# Substitutions in a minibinder against CsrA

The target is the carbon storage regulator CsrA from Pseudomonas.

Target sequence: MALQLTRRTGQKIILSIDPAVDPQEALRWILEEGIEIGVAHIAATQVFLDIRAPLEVKVRRKELVERDNAKLELCSQ

Starting binder: DISVEEAVKRFEKAAKEGDLQGMARVLNEGASSNGIKLKVSIPSPELKEIIRNTLESAIDFFIEIVKLMS

The two are predicted to dock like this:
């Protein structure tokens, strides 16, 4: 999987294993294919990232994950 | 070769010192030393504070992988 995205100062990404996948199978692909977080370009206000990872690894914008988690907590109450 | 614990310690020290190149170097060395193919690639020695959060996300995932291996 190849993904291109940008981040501004203070913005984070989250790398995690897809919860729908067996963690040990995901680990096998991580160890075989590897993960590269490439900084393609650094601009004045943002960084351009090129991320290569197995399909079993999710790369998400942290602010979106936090929004989605807050929504799930409300639904689980 | 450096252990996971030493890599994390050195990463934290580099982060406190604002040594962004050190953060990247330690992460890559720690992963390589422990058989984990996780790498942060940077195009030049000129690093800006803007990449700090990316480096911290990378170390967090390195730790997650180590937990799965144990």
């Amino acid at each position: 999987m190849a993904l291109q995205l940008t981040r501004r100062t203070g913005q984070k990404i989250i790398l995690s294993i897809d919860p729908a996948v067996d963690p040990q199978e995901a680990l096998r692909w991580i160890l075989e294919e590897g993960i590269e977080i490439g900084v393609a370009h650094i601009a004045a206000t943002q960084v351009f990232l090129d991320i290569r990872a197995p399909l079993e690894v999710k790369v998400r914008r942290k602010e979106l994950v936090e929004r989605d988690n807050a929504k799930l907590e409300l639904c689980s109450q | 070769d450096i252990s996971v614990e030493e890599a994390v310690k050195r990463f934290e020290k580099a982060a406190k010192e604002g040594d962004l190149q050190g953060m990247a170097r330690v992460l890559n060395e720690g992963a390589s030393s422990n058989g984990i193919k996780l790498k942060v690639s940077i195009p030049s020695p000129e690093l800006k504070e803007i990449i700090r959060n990316t480096l911290e996300s990378a170390i967090d995932f390195f730790i997650e992988i180590v937990k799965l291996m144990s």

No experiment stands behind these structures or binding outcomes; all are computed predictions.

## Step 1: lysine in place of Glu56, tyrosine in place of Glu64

Q: Evaluate this pair: better binder, worse binder, or equivalent?

A: A worse binder is predicted, so the starting design remains the reference, the best so far. Binder Glu56 forms a salt bridge with target Lys12, which the like-charged lysine cannot keep. Tyr64 packs against target Ile17, which glutamate only grazes. The lost bridge may matter, but neither substitution is isolated.

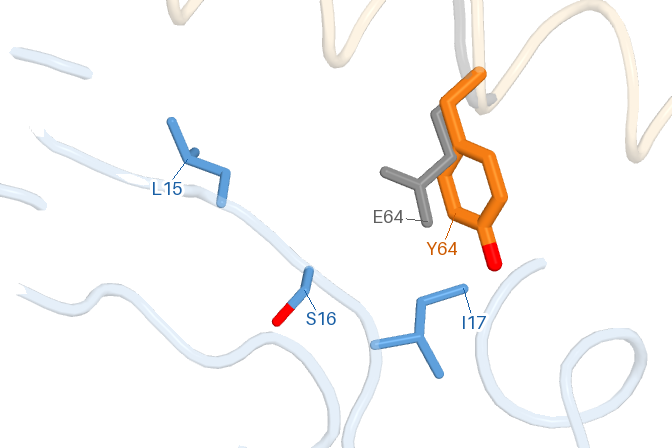
Tyrosine (orange, new) in place of Glu64 (gray, old), with target Leu15, Ser16 and Ile17 (blue). Only one of the repeated predictions is pictured each time, with dashes for its possible hydrogen bonds; the text goes by what most predictions agree on, which may be fewer bonds.

## Step 2: alanine in place of Ser57, leucine in place of Ile63

Q: How do these substitutions affect binding?

A: Favourably: predicted binding improves, and both enter the reference. Ala57 gives up serine's hydrogen bond to the target Ile13 backbone but still packs against that residue. Position 63 makes no lasting contact either way. Elsewhere, binder Asn53 gains a hydrogen bond to the target Gln11 backbone and Ile65 reaches target Ile30, so the helix may sit better.

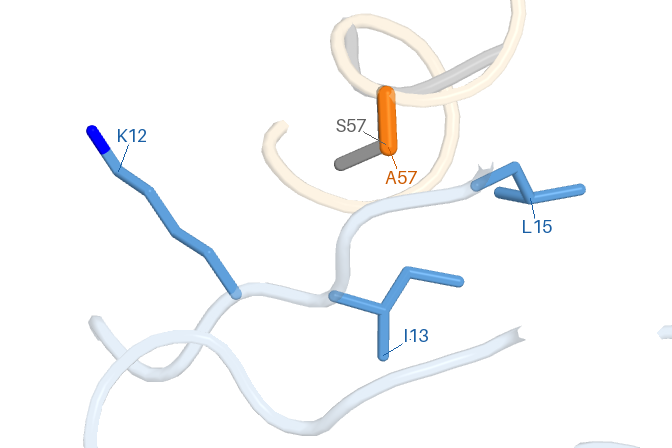
Alanine in place of Ser57, with target Lys12, Ile13 and Leu15.

## Step 3: asparagine in place of Leu47

Q: Tighter or looser binding after this loop substitution?

A: Tighter, as modelled, and Asn47 joins the reference. Leucine only brushes target Ile42, and the polar asparagine stays clear. Binder Glu46 now meets target Ile42 and Ile51 meets target Val39, while Ser41 loses its hydrogen bond to target Glu36. The benefit is probably indirect.

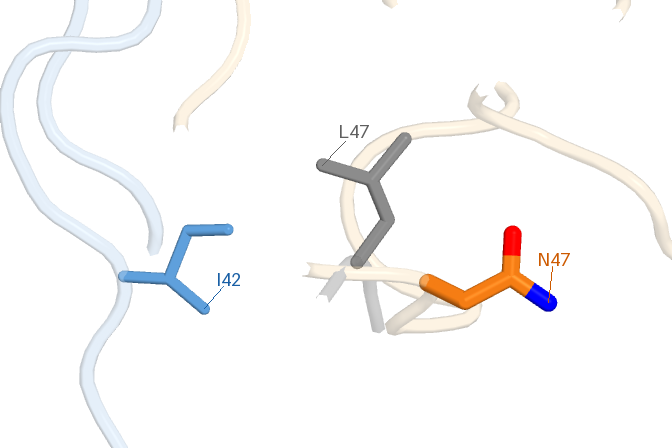
Asparagine in place of Leu47, with target Ile42.

## Step 4: methionine in place of Leu38

Q: Is this binder better, worse, or equivalent?

A: About equivalent in prediction, so the reference stands. Both side chains pack from the binder's strand against target Ile35, suggesting that either hydrophobic shape serves.

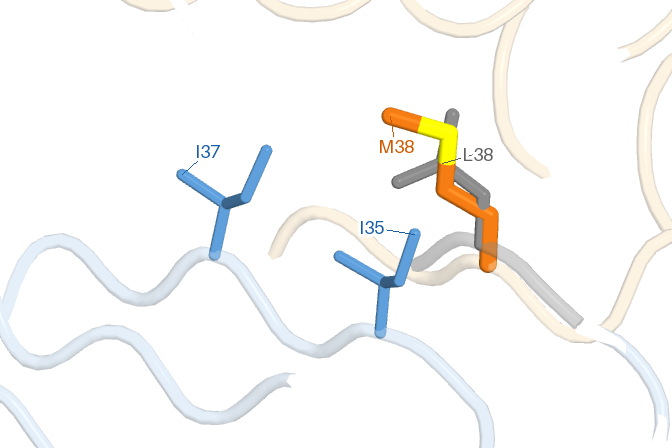
Methionine in place of Leu38, with target Ile35 and Ile37.

## Step 5: threonine in place of Ser41, aspartate in place of Asn53, serine in place of Ala57

Q: What is their combined effect on binding?

A: Neutral: predicted binding is about unaltered, and none is kept. Thr41 preserves the backbone pairing with target Ile37 and Val39. Asp53 bonds to the backbone of target Gly10 instead of Gln11, and Ser57 regains its bond to target Ile13. Binder Glu56 also forms a salt bridge with target Lys12, yet these polar contacts bring no evident net gain.

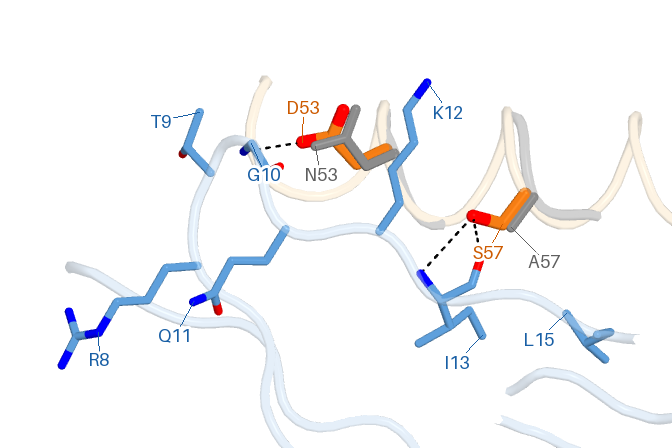
Aspartate in place of Asn53 and serine in place of Ala57, with target Gly10 through Ile13.

## Step 6: leucine in place of Phe61

Q: Tighter or looser binding with leucine here?

A: Looser, by prediction; the reference keeps Phe61. From the binder's third helix, its ring touches target Leu15, Ser16, Ile17, Ile35 and Val57. The smaller leucine misses Ile17 and Val57, and probably fills this largely hydrophobic patch less well.

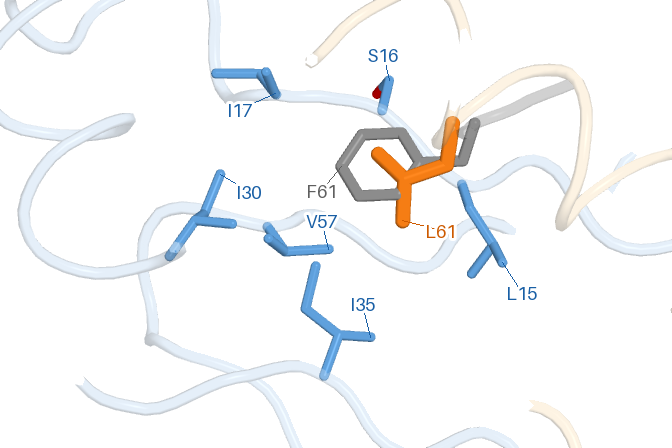
Leucine in place of Phe61, with target Leu15, Ile17, Ile35 and Val57.

## Step 7: valine in place of Ile36, aspartate in place of Pro43, leucine in place of Ala57

Q: Evaluate this trio: better binder, worse binder, or equivalent?

A: A far worse binder is predicted, and the reference stands. No reliable bound arrangement emerges, so there are no new contacts to read. In the reference, Ile36 grazes target Leu31, Pro43 rests on target Val39 and Ala57 on target Ile13. A charge at 43 or crowding at 57 might be responsible.

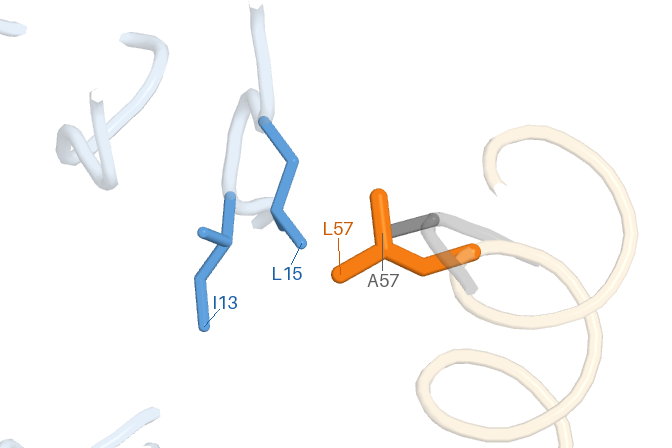
Leucine in place of Ala57, with target Ile13 and Leu15.

## Step 8: methionine in place of Leu38, arginine in place of Glu46, leucine in place of Phe61

Q: How would you characterise the effect on binding?

A: Unfavourable: predicted binding suffers, and none is kept. Met38 still meets target Ile35, but Arg46 only skims target Ile42, where glutamate packs, and Leu61 again misses target Ile17. Given step 6, the leucine probably contributes.

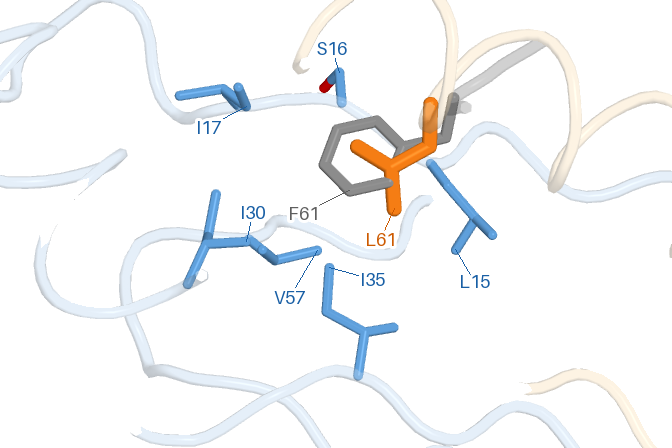
Leucine in place of Phe61, with target Leu15, Ile17, Ile35 and Val57.

## Step 9: valine in place of Ile36, methionine in place of Lys48

Q: Tighter or looser binding after these loop substitutions?

A: Far looser, as computed; the reference stands. Val36 grazes target Leu31 much as isoleucine does, while Met48 loses lysine's contact with target Ile42. The binder's helix also loses contacts with target Gln11, Ile30 and Thr45, suggesting a wider disturbance that could stem from either substitution.

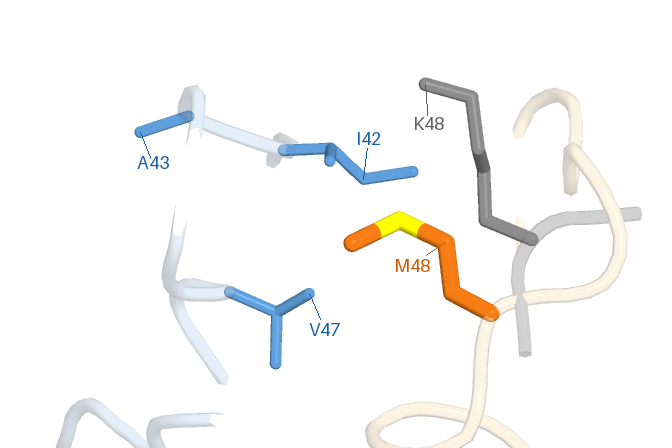
Methionine in place of Lys48, with target Ile42, Ala43 and Val47.

## Step 10: leucine in place of Ile36, valine in place of Lys37, isoleucine in place of Lys39

Q: Better binder, worse binder, or equivalent?

A: Far worse in prediction, and none is kept. Backbone pairing with target Ile35 and Ile37 survives, and Leu36 touches the target only lightly. Val37, however, cannot replace lysine's hydrogen bond to the target Glu32 backbone, a plausible part of the loss.

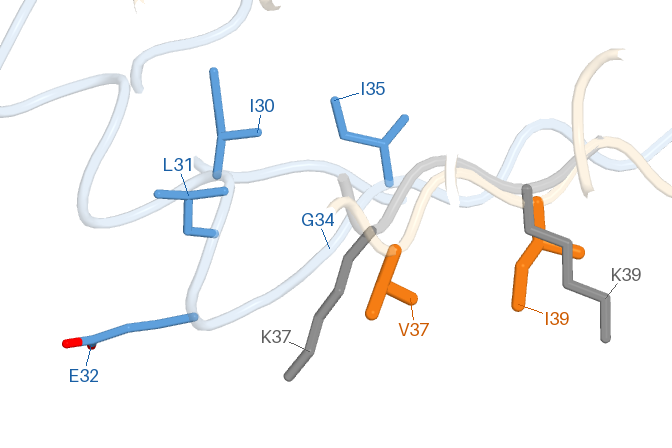
Valine in place of Lys37 and isoleucine in place of Lys39, with target Glu32, Gly34 and Ile35.

## Step 11: isoleucine in place of Gly35, leucine in place of Lys37, methionine in place of Leu38

Q: What do these substitutions do to binding?

A: Predicted binding suffers greatly, and the reference stands. Leu37 loses both the bond to target Glu32 and the packing against target Gly34. Met38 leaves target Ile35 and merely brushes Ile37. Binder position 35 still only grazes target Leu31, though replacing its flexible glycine may strain the loop.

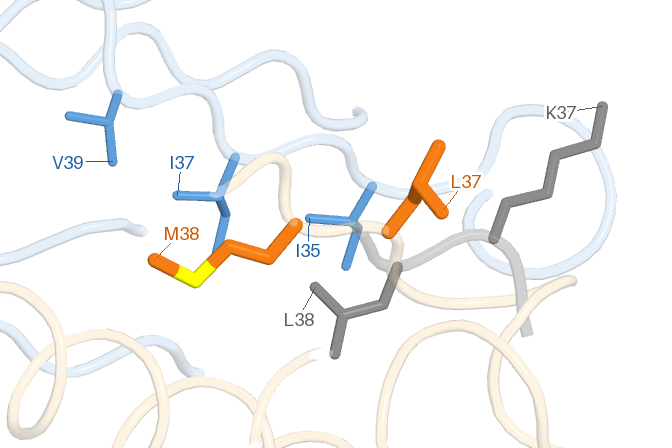
Leucine in place of Lys37 and methionine in place of Leu38, with target Ile35, Ile37 and Val39 and the old binder laid onto the new pose.

## Step 12: arginine in place of Glu5, leucine in place of Phe61, glutamine in place of Glu64

Q: Tighter or looser binding after this trio?

A: Tighter, as modelled, and all three enter the reference. Leu61 again covers less than phenylalanine, and position 5 remains off the interface. Where glutamate only grazes, Gln64 hydrogen-bonds to the backbone of target Leu15 and Ile17 and packs against Ser16. Its amide can both donate and accept hydrogen bonds, which suits an exposed strand edge. That probably outweighs the leucine's cost, although glutamine is not tested alone.

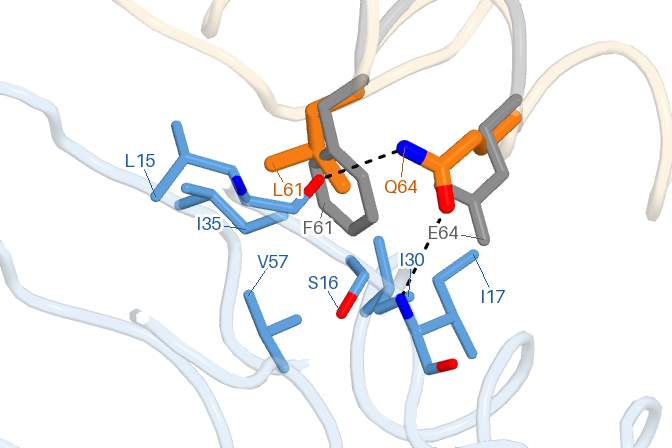
Leucine in place of Phe61 and glutamine in place of Glu64, with target Leu15, Ser16, Ile17 and Ile35.

## Step 13: methionine in place of Leu38, threonine in place of Ile50

Q: Evaluate this pair: better binder, worse binder, or equivalent?

A: A far worse binder is predicted; neither is kept. Met38 retains contact with target Ile35. Ile50 packs against target Thr9, Thr45, Gln46 and Val47, of which threonine keeps only Val47, while adding contact with target Arg7 and a bond to the Arg8 backbone. Since methionine alone is neutral in step 4, lost packing at 50 is the likelier cause.

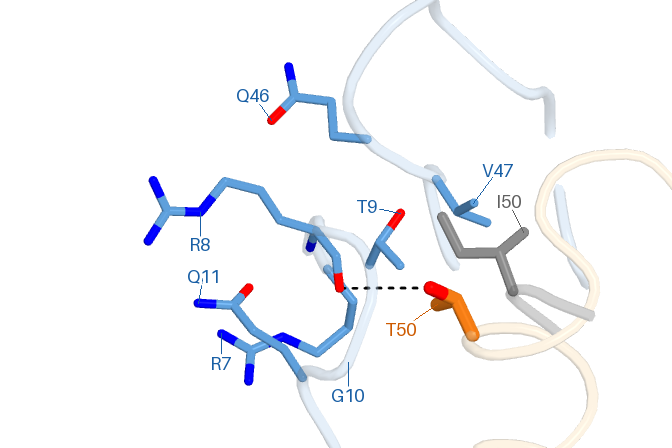
Threonine in place of Ile50, with target Arg7, Arg8, Thr9, Gln46 and Val47.

## Step 14: asparagine in place of Asp60, glutamate in place of Leu68

Q: How do these helix substitutions affect binding?

A: Unfavourably: predicted binding suffers, and the reference stands. Position 60 has no stable target contact in either form. Leu68 lies against target Ile17, Pro23 and Leu27; glutamate keeps only Pro23, with a backbone hydrogen bond to target Gln24. A charge probably suits this nonpolar patch poorly.

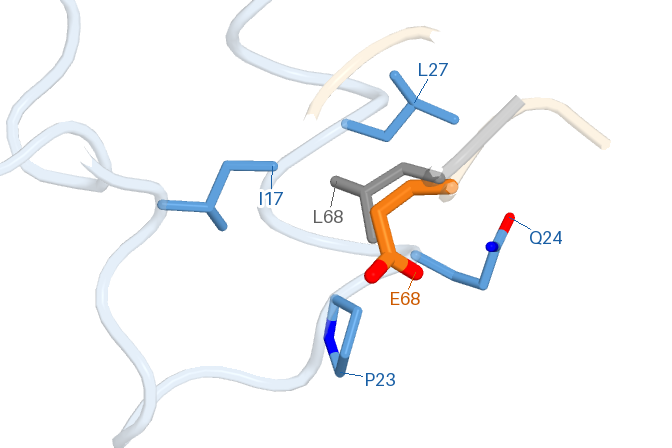
Glutamate in place of Leu68, with target Ile17, Pro23, Gln24 and Leu27.

## Step 15: methionine in place of Ile36, glutamine in place of Asn53, alanine in place of Asp60

Q: Is binding tighter or looser?

A: Looser, by prediction, and none is kept. Contacts at 36 and 60 are unchanged. Gln53 still lies against target Lys12 but loses the bond to the Gln11 backbone, perhaps because it is longer than asparagine. Binder Thr54 also parts from target Leu49.

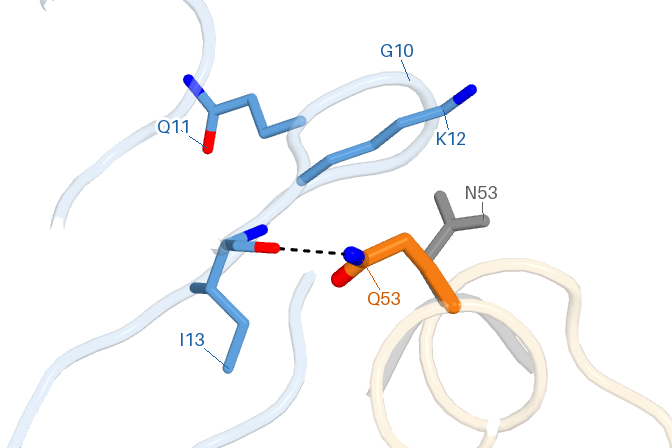
Glutamine in place of Asn53, with target Gly10 through Ile13.

## Step 16: arginine in place of Glu46, glycine in place of Thr54

Q: Is this binder better, worse, or equivalent?

A: Far worse in prediction, with no dependable placement on the target; the reference stands. There, Glu46 touches target Ile42 and Thr54 touches target Leu49. Glycine removes that side chain and tends to destabilise helices, a plausible cause, though arginine may contribute.

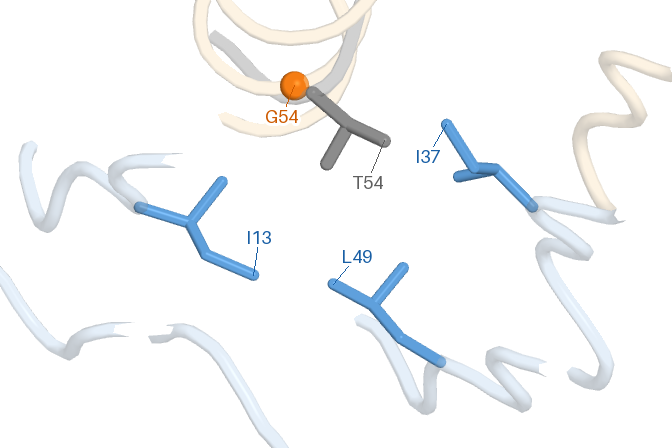
Glycine in place of Thr54, laid onto the earlier design's pose, with target Ile13, Ile37 and Leu49.

## Step 17: glutamine in place of Asn53, tyrosine in place of Ile65

Q: How would you characterise this pair's effect?

A: Strongly unfavourable for predicted binding; neither is kept. Gln53 again loses the bond to target Gln11. Ile65 contacts target Ile30, and tyrosine adds target Ile17, Ile35 and Val57. These extra contacts do not explain the decline, though a bulky ring with a polar hydroxyl may fit badly here.

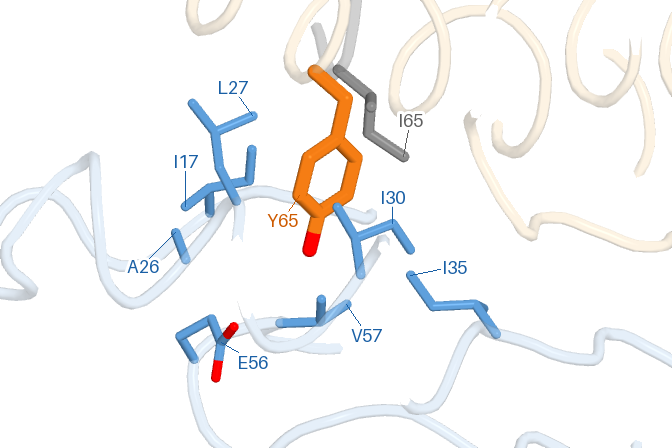
Tyrosine in place of Ile65, with target Ile17, Ile30, Ile35 and Val57.

## Step 18: methionine in place of Lys48

Q: Tighter or looser binding after this substitution alone?

A: Looser, as computed, so Lys48 stays. Both side chains pack against target Ile42, leaving the contacts without a clear explanation. Lysine's charge may help, and its removal may account for part of the loss in step 9.

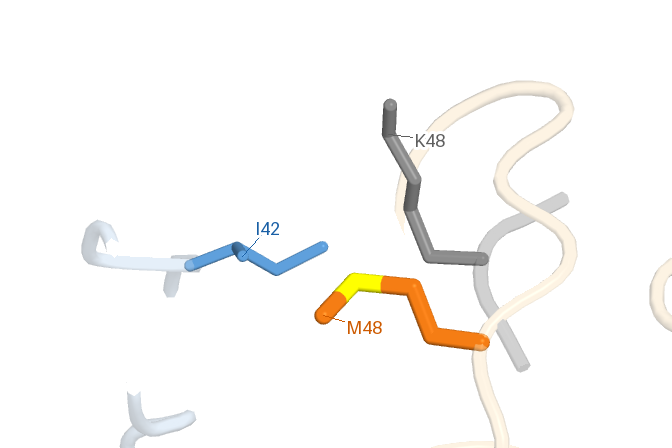
Methionine in place of Lys48, with target Ile42.

## The resulting design

The best design comes from step 12 and is predicted to bind far better than the start. It carries Arg5, Asn47, Ala57, Leu61, Leu63 and Gln64.

Final binder: DISVREAVKRFEKAAKEGDLQGMARVLNEGASSNGIKLKVSIPSPENKEIIRNTLEAAIDLFLQIVKLMS

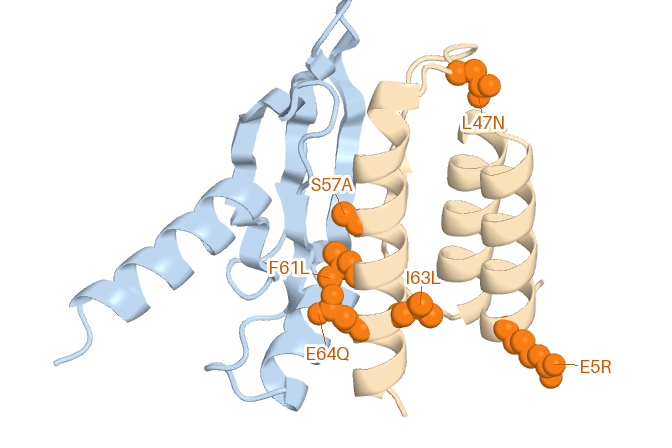
The final complex, with the target pale blue, the binder pale orange and side chains that differ from the start as orange spheres.

## What CsrA wants from a binder

The predictions favour a strand and a helix working together. Binder residues 37 to 41 pair by backbone with target Ile35, Ile37 and Val39, supported by hydrophobic side chains at 38 and 40. Lysine appears preferred at 37, where it reaches the target Glu32 backbone, and at 48, beside target Ile42.

Along the binder's helix, they favour nonpolar packing from Ile50, Ile51, Ile65, Leu68 and Met69, threonine at 54 and a small residue at 57. Position 61 suits a large hydrophobic side chain: phenylalanine beats leucine when compared directly, and is untested alongside Gln64. The amides of Asn53 and Gln64 appear well matched to exposed target backbone.

The predictions disfavour designs that shrink 50 or 54, enlarge 53 or 65, put leucine at 57, place a charge at 43 or 68, or swap the interface lysines for nonpolar residues. Most of these warnings rest on combined substitutions, so each position's share remains an inference.